Our target is the DNA polymerase beta domain protein region from Eubacteriales.

Here is its sequence: MRDLNSESLTPIFKKYPDIIAVYLFGSYIEDQEHAGDIDLAVLTLNAPLSPVNLYMELYPDLAELLGPLEVDLLFLQKASLALAFEIISKGKVIYSSDDDLRTDYEYLISGRYMDFKYHLDYGYKELYETVKEDLDV

And here is the minibinder we start from: SKAAEVRDAIEAIADVEPSEDAERFRRLIREIKRRAGSLDGFLEIAADLGISPEDVAELYSAVQAADLDSPASRRKVAAGIRYLVKVLRRN

This is the structural model for those sequences.
């Protein structure tokens, strides 16, 4: 199985000024030799209202270049918060057109995820203490 | 039902390689256009299937503009169909 040459993908992404960065993530990072899929996440300047249009522009060229690997393409702003945080923290940046905008977005997602995690943990703590008080009384 | 027939046709197109079986691909695209009849028909079916109206409108416009004799145009339309199948399989 051929190593991913991220520079060969650059001409595909560079055609679209709205693309800020592209991340490689998922099982391909851990086991390139046995992976049948390649997972790519696209960060755009604005979250797309209709992702299908950019998908139609990107997928054919990516599928042609990366075949026989099955390309799974997603838009980072459309991912769940937990998945987006995993991608920015554990993924590999294979294309970046604006490092400042990319890192601004990564900072925003990191802050949102830490705030979400804090509120989730606090909610479970409050529920547990409410149940314990009812049982003791 | 009409939505179930359109869903089946969408999934059938996704299994056709647009560069290897161009005539079958073109025939299936024309059949879907005929069954839905209009953008309004596609939007009603999309609502029943959980597909966003924005995605339907963009794909409909791309299909209407496509030169299905062009391999590049067929590949773009096929990519849009692939995206919709991914959405449908999540529902």
């Amino acid at each position: 199985m051929r190593d991913l040459n991220s520079e060969s993908l650059t001409p595909i992404f560079k055609k679209y000024p709205d693309i800020i960065a592209v991340y490689l993530f998922g099982s391909y990072i851990e086991d390139q030799e046995h992976a049948g899929d390649i997972d790519l996440a696209v960060l755009t300047l604005n979250a797309p209202l209709s992702p299908v249009n950019l998908y139609m522009e990107l997928y054919p060229d990516l599928a042609e270049l990366l075949g026989p690997l099955e390309v799974d393409l997603l838009f980072l702003q459309k991912a769940s918060l937990a998945l987006a945080f995993e991608i920015i923290s554990k993924g590999k940046v294979i294309y970046s057109s604006d490092d400042d905008l990319r890192t601004d977005y990564e900072y925003l997602i990191s802050g949102r995820y830490m705030d979400f995690k804090y509120h989730l943990d606090y909610g479970y703590k409050e529920l547990y203490e409410t149940v314990k008080e009812d049982l003791d009384v | 039902s009409k939505a179930a027939e359109v869903r089946d046709a969408i999934e059938a197109i996704a299994d056709v390689e647009p560069s290897e079986d161009a005539e079958r691909f073109r025939r299936l695209i024309r059949e879907i256009k005929r069954r839905a009849g209009s953008l309004d028909g596609f939007l009603e079916i999309a609502a029943d299937l959980g597909i966003s109206p924005e995605d339907v409108a963009e794909l409909y416009s791309a299909v209407q503009a496509a030169d299905l004799d062009s391999p590049a145009s067929r590949r773009k339309v096929a990519a849009g169909i692939r995206y919709l199948v991914k959405v449908l399989r999540r529902n």

Every structure and every change in binding that follows is a computer prediction, with nothing measured at the bench.

## Candidate 1: Leu59 and Lys76

We begin with two binder mutations, Leu59 to Val in helix 4 and Lys76 to Ser in helix 5, and the modelled interface deteriorates. Lys76 forms a salt bridge with the target's Glu57, whereas serine only grazes the target's Met56. Position 59 trades Met56 for the target's Val52, and the binder's Glu54 and Asp55 lose hydrogen bonds. Either shortened side chain could be responsible. The starting sequence remains our working design.

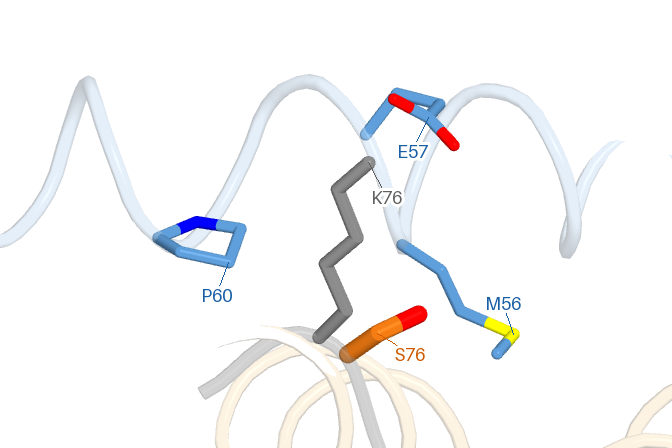
Lys76 to Ser, with the old side chain in gray, the new one in orange, and the target's Met56, Glu57 and Pro60 in blue. Here and below, any dashes link polar atoms that lie close in one sampled model; the discussion ignores those that don't recur across predictions.

## Candidate 2: Ser19 and Val87

Next come Ser19 to Ala and Val87 to Glu, and this candidate ranks better. Position 19, in a loop, has no lasting contact with the target in either form. On helix 5, the new glutamate just brushes the target's Lys78. Opposite charges may help, but that is thin evidence. We carry both mutations forward.

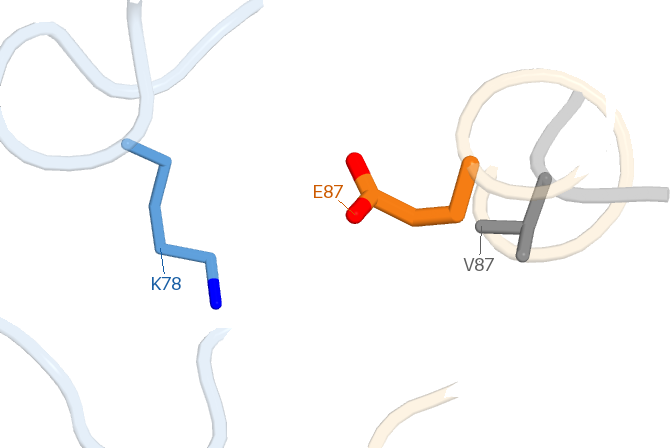
Val87 to Glu, beside the target's Lys78.

## Candidate 3: Ala79 and Glu87

Now take Ala79 to Ile with Glu87 to Ile, both on helix 5. Predicted affinity is much lower, and the binder can no longer be placed reliably. The methyl group of Ala79 nestles against the target's Tyr55, Tyr59 and Pro60, where a branched side chain plausibly won't fit. The charge near the target's Lys78 also goes, so we can't separate the effects.

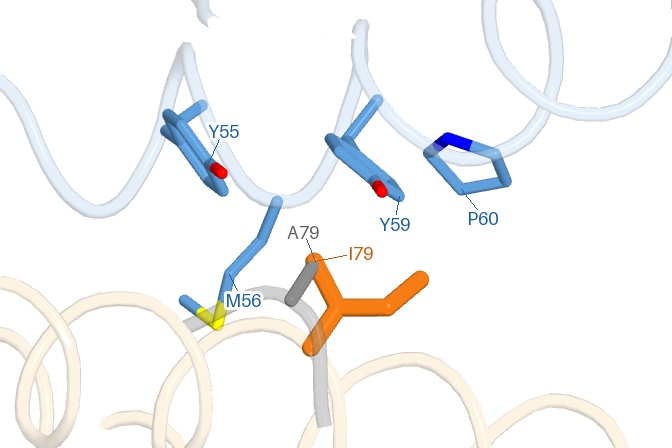
Ala79 to Ile, among the target's Tyr55, Met56, Tyr59 and Pro60.

## Candidate 4: Leu59 and Arg82

Leu59 to Phe with Arg82 to Met is expected to reduce affinity. Consider what Arg82 does from helix 5. It hydrogen-bonds to the target's Tyr55, Tyr59 and Val71 backbone, and forms salt bridges with the target's Glu70 and Asp72. Methionine keeps only the packing against Tyr59. Since Phe59 still rests on the target's Met56, the lost polar network is the likelier cause.

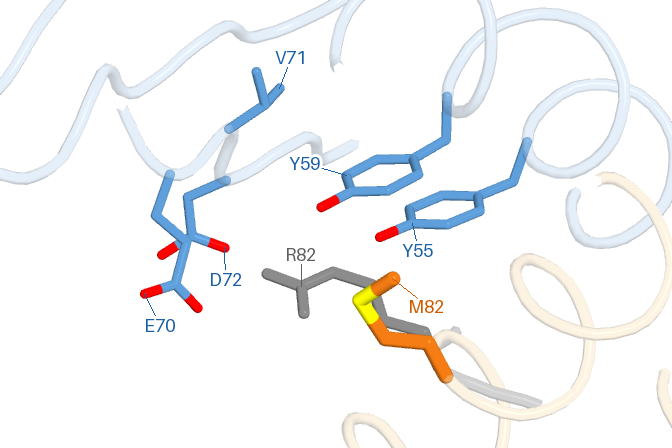
Arg82 to Met, with the target's Tyr55, Tyr59, Glu70, Val71 and Asp72.

## Candidate 5: Glu20 and Lys76

With Glu20 to Arg and Lys76 to Arg, the ranking hardly moves. Arginine at 76 keeps the positive charge and the salt bridge to the target's Glu57, while loop position 20 stays out of the interface. We keep neither mutation.

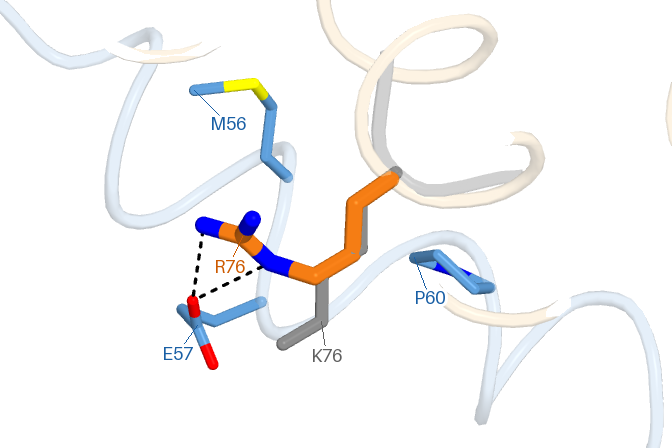
Lys76 to Arg, near the target's Met56, Glu57 and Pro60.

## Candidate 6: Lys33 and Glu54

Here we have Lys33 to Leu, in helix 2, and Glu54 to Asn, in helix 4. The modelled interface improves, though the contacts don't tell us why. Position 33 doesn't engage the target, and position 54 makes the same backbone hydrogen bond to the target's Ser50 as before. The binder's Arg82 even loses its salt bridge to the target's Asp72. Both mutations join the working design.

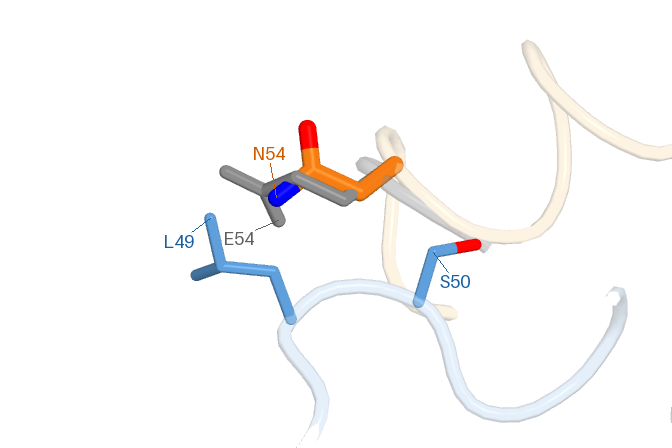
Glu54 to Asn, next to the target's Leu49 and Ser50.

## Candidate 7: Glu58 and Tyr83

What about Glu58 to Asp with Tyr83 to Thr? This pair is predicted to be very harmful, and no trustworthy complex emerges. In the working design, Glu58 on helix 4 hydrogen-bonds to the target's Asn53, and Tyr83 on helix 5 covers the target's Pro51, Val52 and Tyr55. Aspartate may fall short of its partner, and threonine probably can't replace a broad aromatic ring.

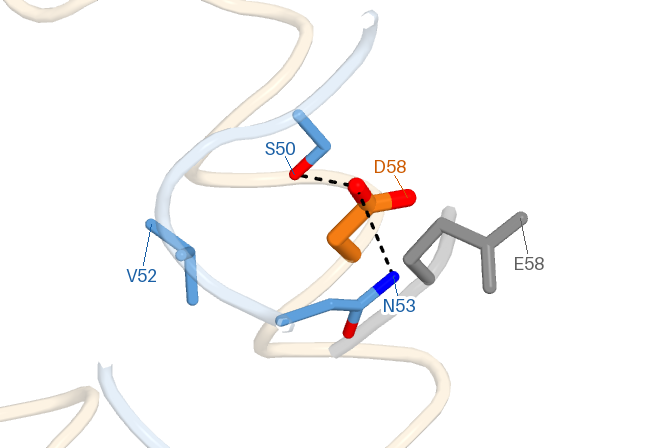
Glu58 to Asp, with the target's Ser50, Val52 and Asn53.

## Candidate 8: Ala4 and Asn54

Ala4 to Arg and Asn54 to Ser leave predicted affinity about where it was. Position 4, in helix 1, makes no stable contact. At 54, glutamate, asparagine and now serine all hydrogen-bond to the target's Ser50, which makes sense for a bond made by the binder's backbone. The working design keeps Ala4 and Asn54.

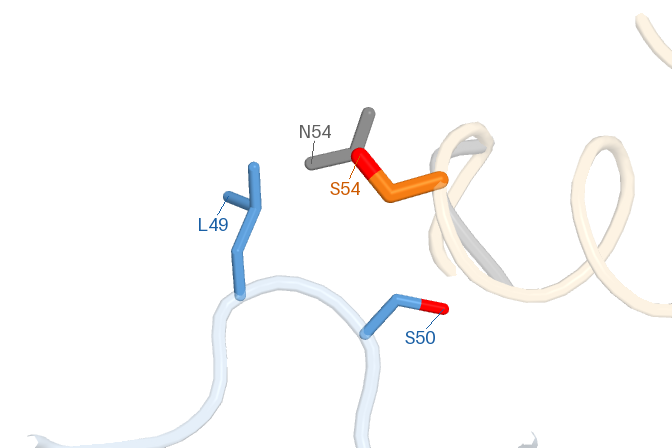
Asn54 to Ser, alongside the target's Leu49 and Ser50.

## Candidate 9: Arg75 and Gly80

Back on helix 5, Arg75 to His with Gly80 to Thr ranks far worse, leaving the binding geometry uncertain. Arg75 lies against the target's Pro60 and pairs with its Glu64, and histidine is shorter and mostly uncharged. Gly80 skims the target's Val52 and Met56, so a side chain there may hold the two proteins apart.

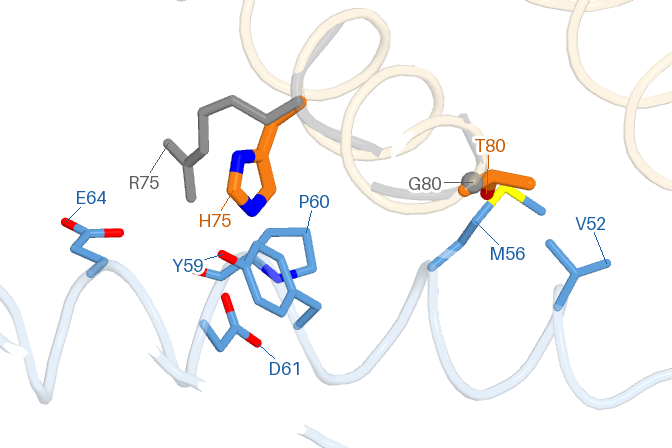
Gly80 to Thr and Arg75 to His, laid onto the earlier design's pose, with the target's Val52, Met56, Pro60 and Glu64.

## Candidate 10: Arg75 and Ala79

When Arg75 to Lys comes with Ala79 to Leu, the modelled interface deteriorates sharply, and we have no dependable contacts to read. Lysine preserves the charge that faces the target's Glu64. Leucine adds considerable bulk against the target's Tyr55, Tyr59 and Pro60, so on chemical grounds it is the stronger suspect.

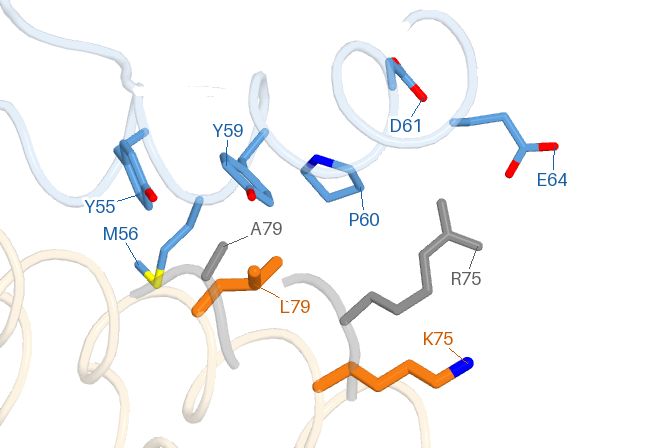
Ala79 to Leu and Arg75 to Lys, with the target's Tyr55, Tyr59, Pro60 and Glu64.

## Candidate 11: Asp55 and Lys86

Asp55 to Asn with Lys86 to Pro is expected to reduce affinity greatly. From helix 4, Asp55 hydrogen-bonds to the target's Ser50 and Val52 backbone, while asparagine makes only glancing contact with the target's Pro51 and Val52. Proline gives up the salt bridge from Lys86 to the target's Asp72 and may distort helix 5, where Arg82 stops packing against the target's Tyr55. Both mutations could contribute.

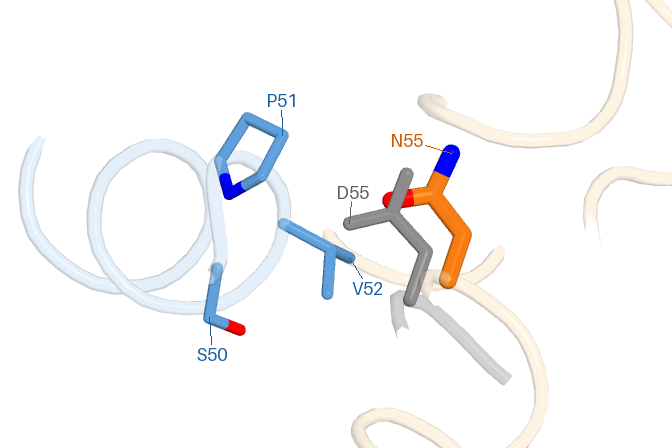
Asp55 to Asn, by the target's Ser50, Pro51 and Val52.

## Candidate 12: Arg75 and Tyr83

For Arg75 to Ile with Tyr83 to Gln, predicted affinity is far lower, and the binder finds no convincing position. Isoleucine can't form a salt bridge with the target's Glu64. Glutamine offers a flexible polar group where the tyrosine ring meets the target's Pro51, Val52 and Tyr55. As in candidate 7, the ring seems to matter, though a second mutation again clouds the picture.

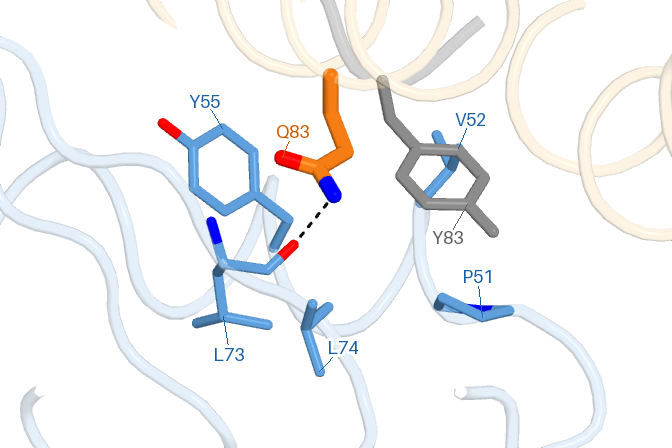
Tyr83 to Gln, facing the target's Pro51, Val52 and Tyr55.

## Candidate 13: Ala62 and Lys86

Together, Ala62 to Arg and Lys86 to Glu are predicted to be harmless, with no clear gain. On helix 4, Arg62 retains alanine's contact with the target's Met56 and adds a hydrogen bond to its Asn53 and a salt bridge to its Glu57. Position 86 lets go of the target's Asp72, which the binder's Arg82 picks up. Gains and losses may cancel, and we adopt neither mutation.

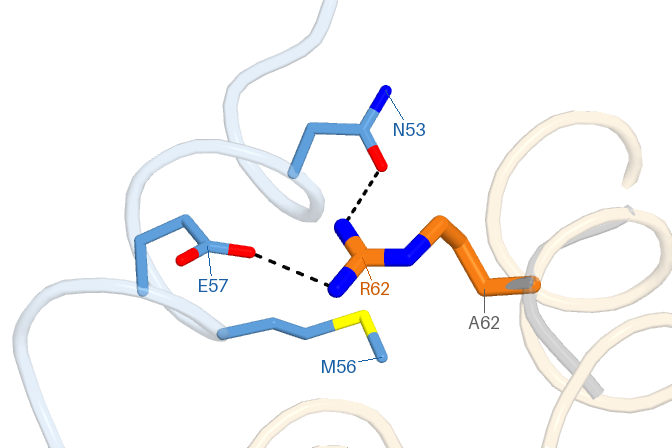
Ala62 to Arg, with the target's Asn53, Met56 and Glu57.

## Candidate 14: Asp55 and Lys76

The candidate carrying Asp55 to Lys and Lys76 to Val ranks much worse, with no reliable docked arrangement. Lysine's side chain can't accept hydrogen bonds from the target's Ser50 and Val52 backbone as aspartate can, and valine has no charge to offer the target's Glu57. Losing a polar anchor on each helix is presumably too much.

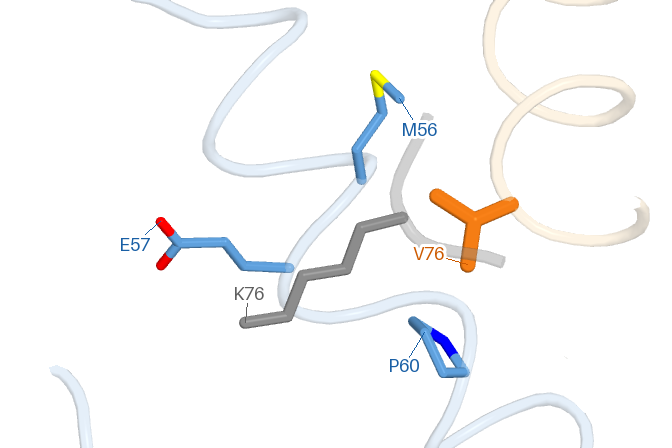
Lys76 to Val, opposite the target's Met56, Glu57 and Pro60.

## Candidate 15: Ala79 and Lys86

Now Ala79 to Val is paired with Lys86 to Tyr, and the modelled interface deteriorates so badly that the binder's placement is in doubt. Tyrosine can't keep the salt bridge to the target's Asp72, but candidate 13 managed without that link from position 86. Suspicion returns to position 79, where even valine may be too large.

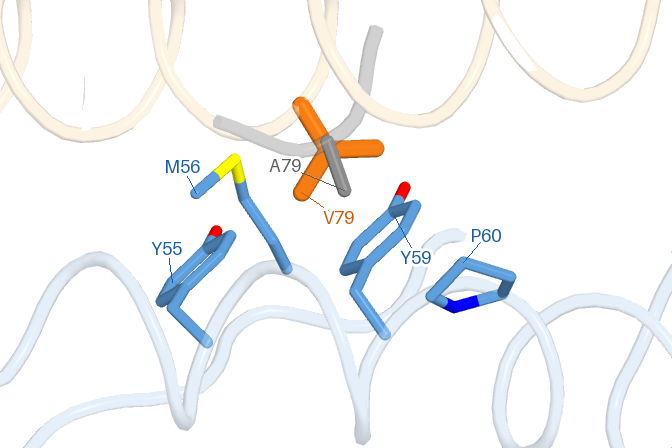
Ala79 to Val, amid the target's Tyr55, Met56, Tyr59 and Pro60.

## Candidate 16: Arg75 and Lys76

Arg75 to Lys with Lys76 to Tyr ranks level with the working design, which stays as it is. Lys75 loses the salt bridge to the target's Glu64 and scarcely reaches its Pro60. Tyr76 lies against the target's Met56 and Glu57 and hydrogen-bonds to the latter, perhaps making up for its own lost salt bridge. Notice that Lys75 is tolerated here, which points further toward Leu79 as the trouble in candidate 10.

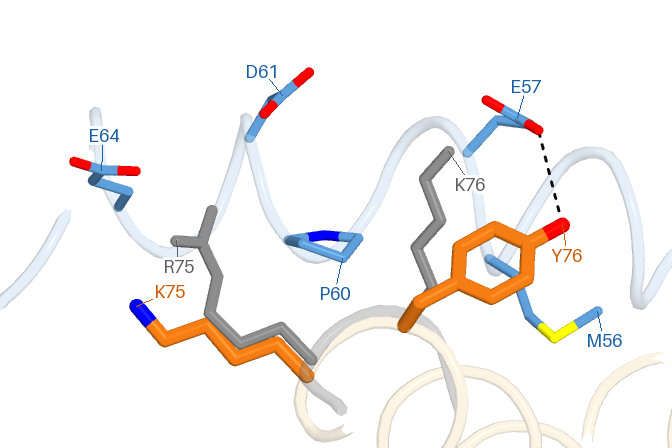
Lys76 to Tyr and Arg75 to Lys, with the target's Met56, Glu57, Pro60 and Glu64.

## Candidate 17: Ala79 and Gly80

Ala79 to Phe with Gly80 to Trp is predicted to be severely harmful, and yields no credible complex. These two tiny residues face the target helix that carries Val52, Tyr55, Met56 and Tyr59. Large aromatic rings in their place probably stop helix 5 from getting close enough.

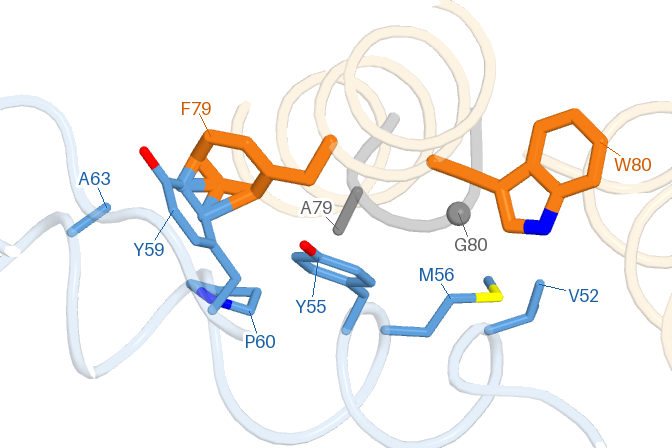
Ala79 to Phe and Gly80 to Trp, with the target's Val52, Tyr55, Met56, Tyr59 and Pro60.

## Candidate 18: Leu59 and Glu87

Leu59 to Trp with Glu87 to Gln is expected to enhance affinity. Tryptophan sits on the target's Met56, as leucine does, and its wider ring may cover that hydrophobic side chain more fully. The binder's Lys76 now also leans on Met56, while its Glu58 loses packing against the target's Asn53. Position 87 has no persistent contact before or after, though we can't rule out a contribution. Both mutations go into the working design.

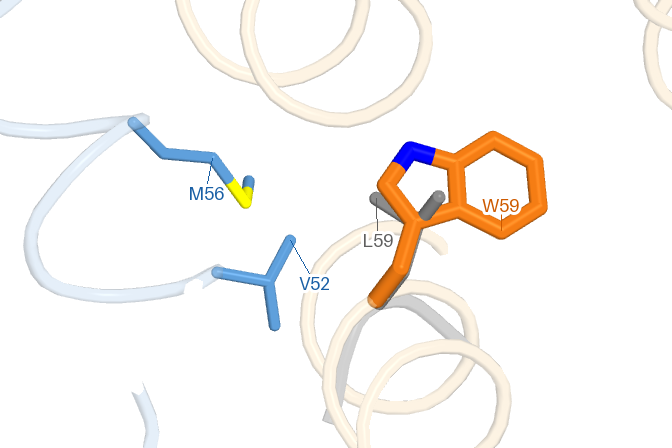
Leu59 to Trp, beside the target's Val52 and Met56.

## Candidate 19: Ala14 and Ser61

With Ala14 to Val in helix 1 and Ser61 to Asn in helix 4, predicted affinity is essentially unchanged. Neither position engages the target in either form, which fits the result, and we leave both mutations behind.

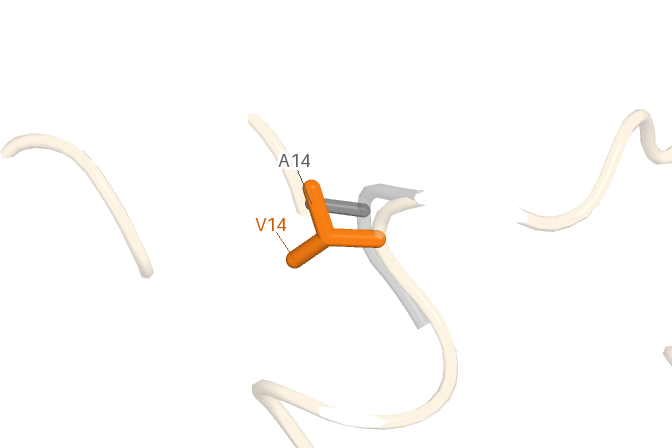
Ala14 to Val, with no target residue near enough to be drawn.

## Where we arrive

The best design is candidate 18, which ranks far better than the start and has a confidently predicted interface. Its net mutations are Ser19 to Ala, Lys33 to Leu, Glu54 to Asn, Leu59 to Trp and Val87 to Gln, the last by way of glutamate.

Here is its sequence: SKAAEVRDAIEAIADVEPAEDAERFRRLIREILRRAGSLDGFLEIAADLGISPNDVAEWYSAVQAADLDSPASRRKVAAGIRYLVKQLRRN

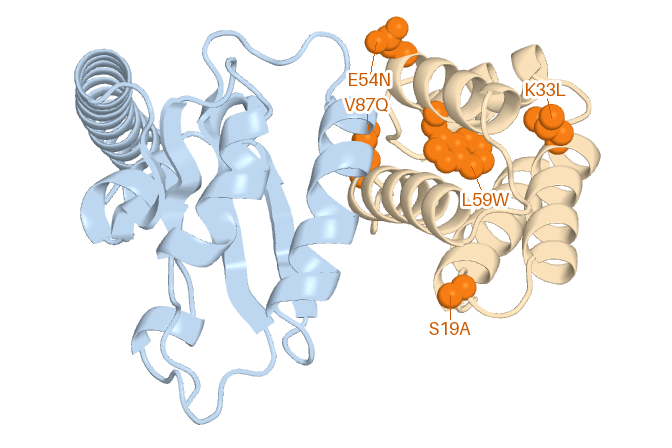
The whole final complex, with the target in pale blue, the binder in pale orange, and side chains that differ from the start as orange spheres.

So what does this target want? Mutations came in pairs, so our lessons about single positions are inferences. The predictions favor binder helices 4 and 5 lying close against the target helix that runs from Pro51 to Pro60. On helix 5, that means tiny residues at 79 and 80, an aromatic Tyr83 over the target's Pro51, Val52, Tyr55 and Phe75, and Arg82 reaching the target's two tyrosines, Glu70 and Asp72. On helix 4, they favor Asp55 by the target's Val52, Glu58 hydrogen-bonding to its Asn53, and a large hydrophobic residue at 59, with tryptophan faring best, on its Met56.

There appears to be more freedom at binder positions 62, 75 and 86, and position 76 accepts lysine, arginine or tyrosine, each able to bond with the target's Glu57. What the predictions disfavor is added bulk at 79 or 80, loss of the ring at 83, removal of the charged groups at 55 or 82, short side chains at 76, and proline within helix 5.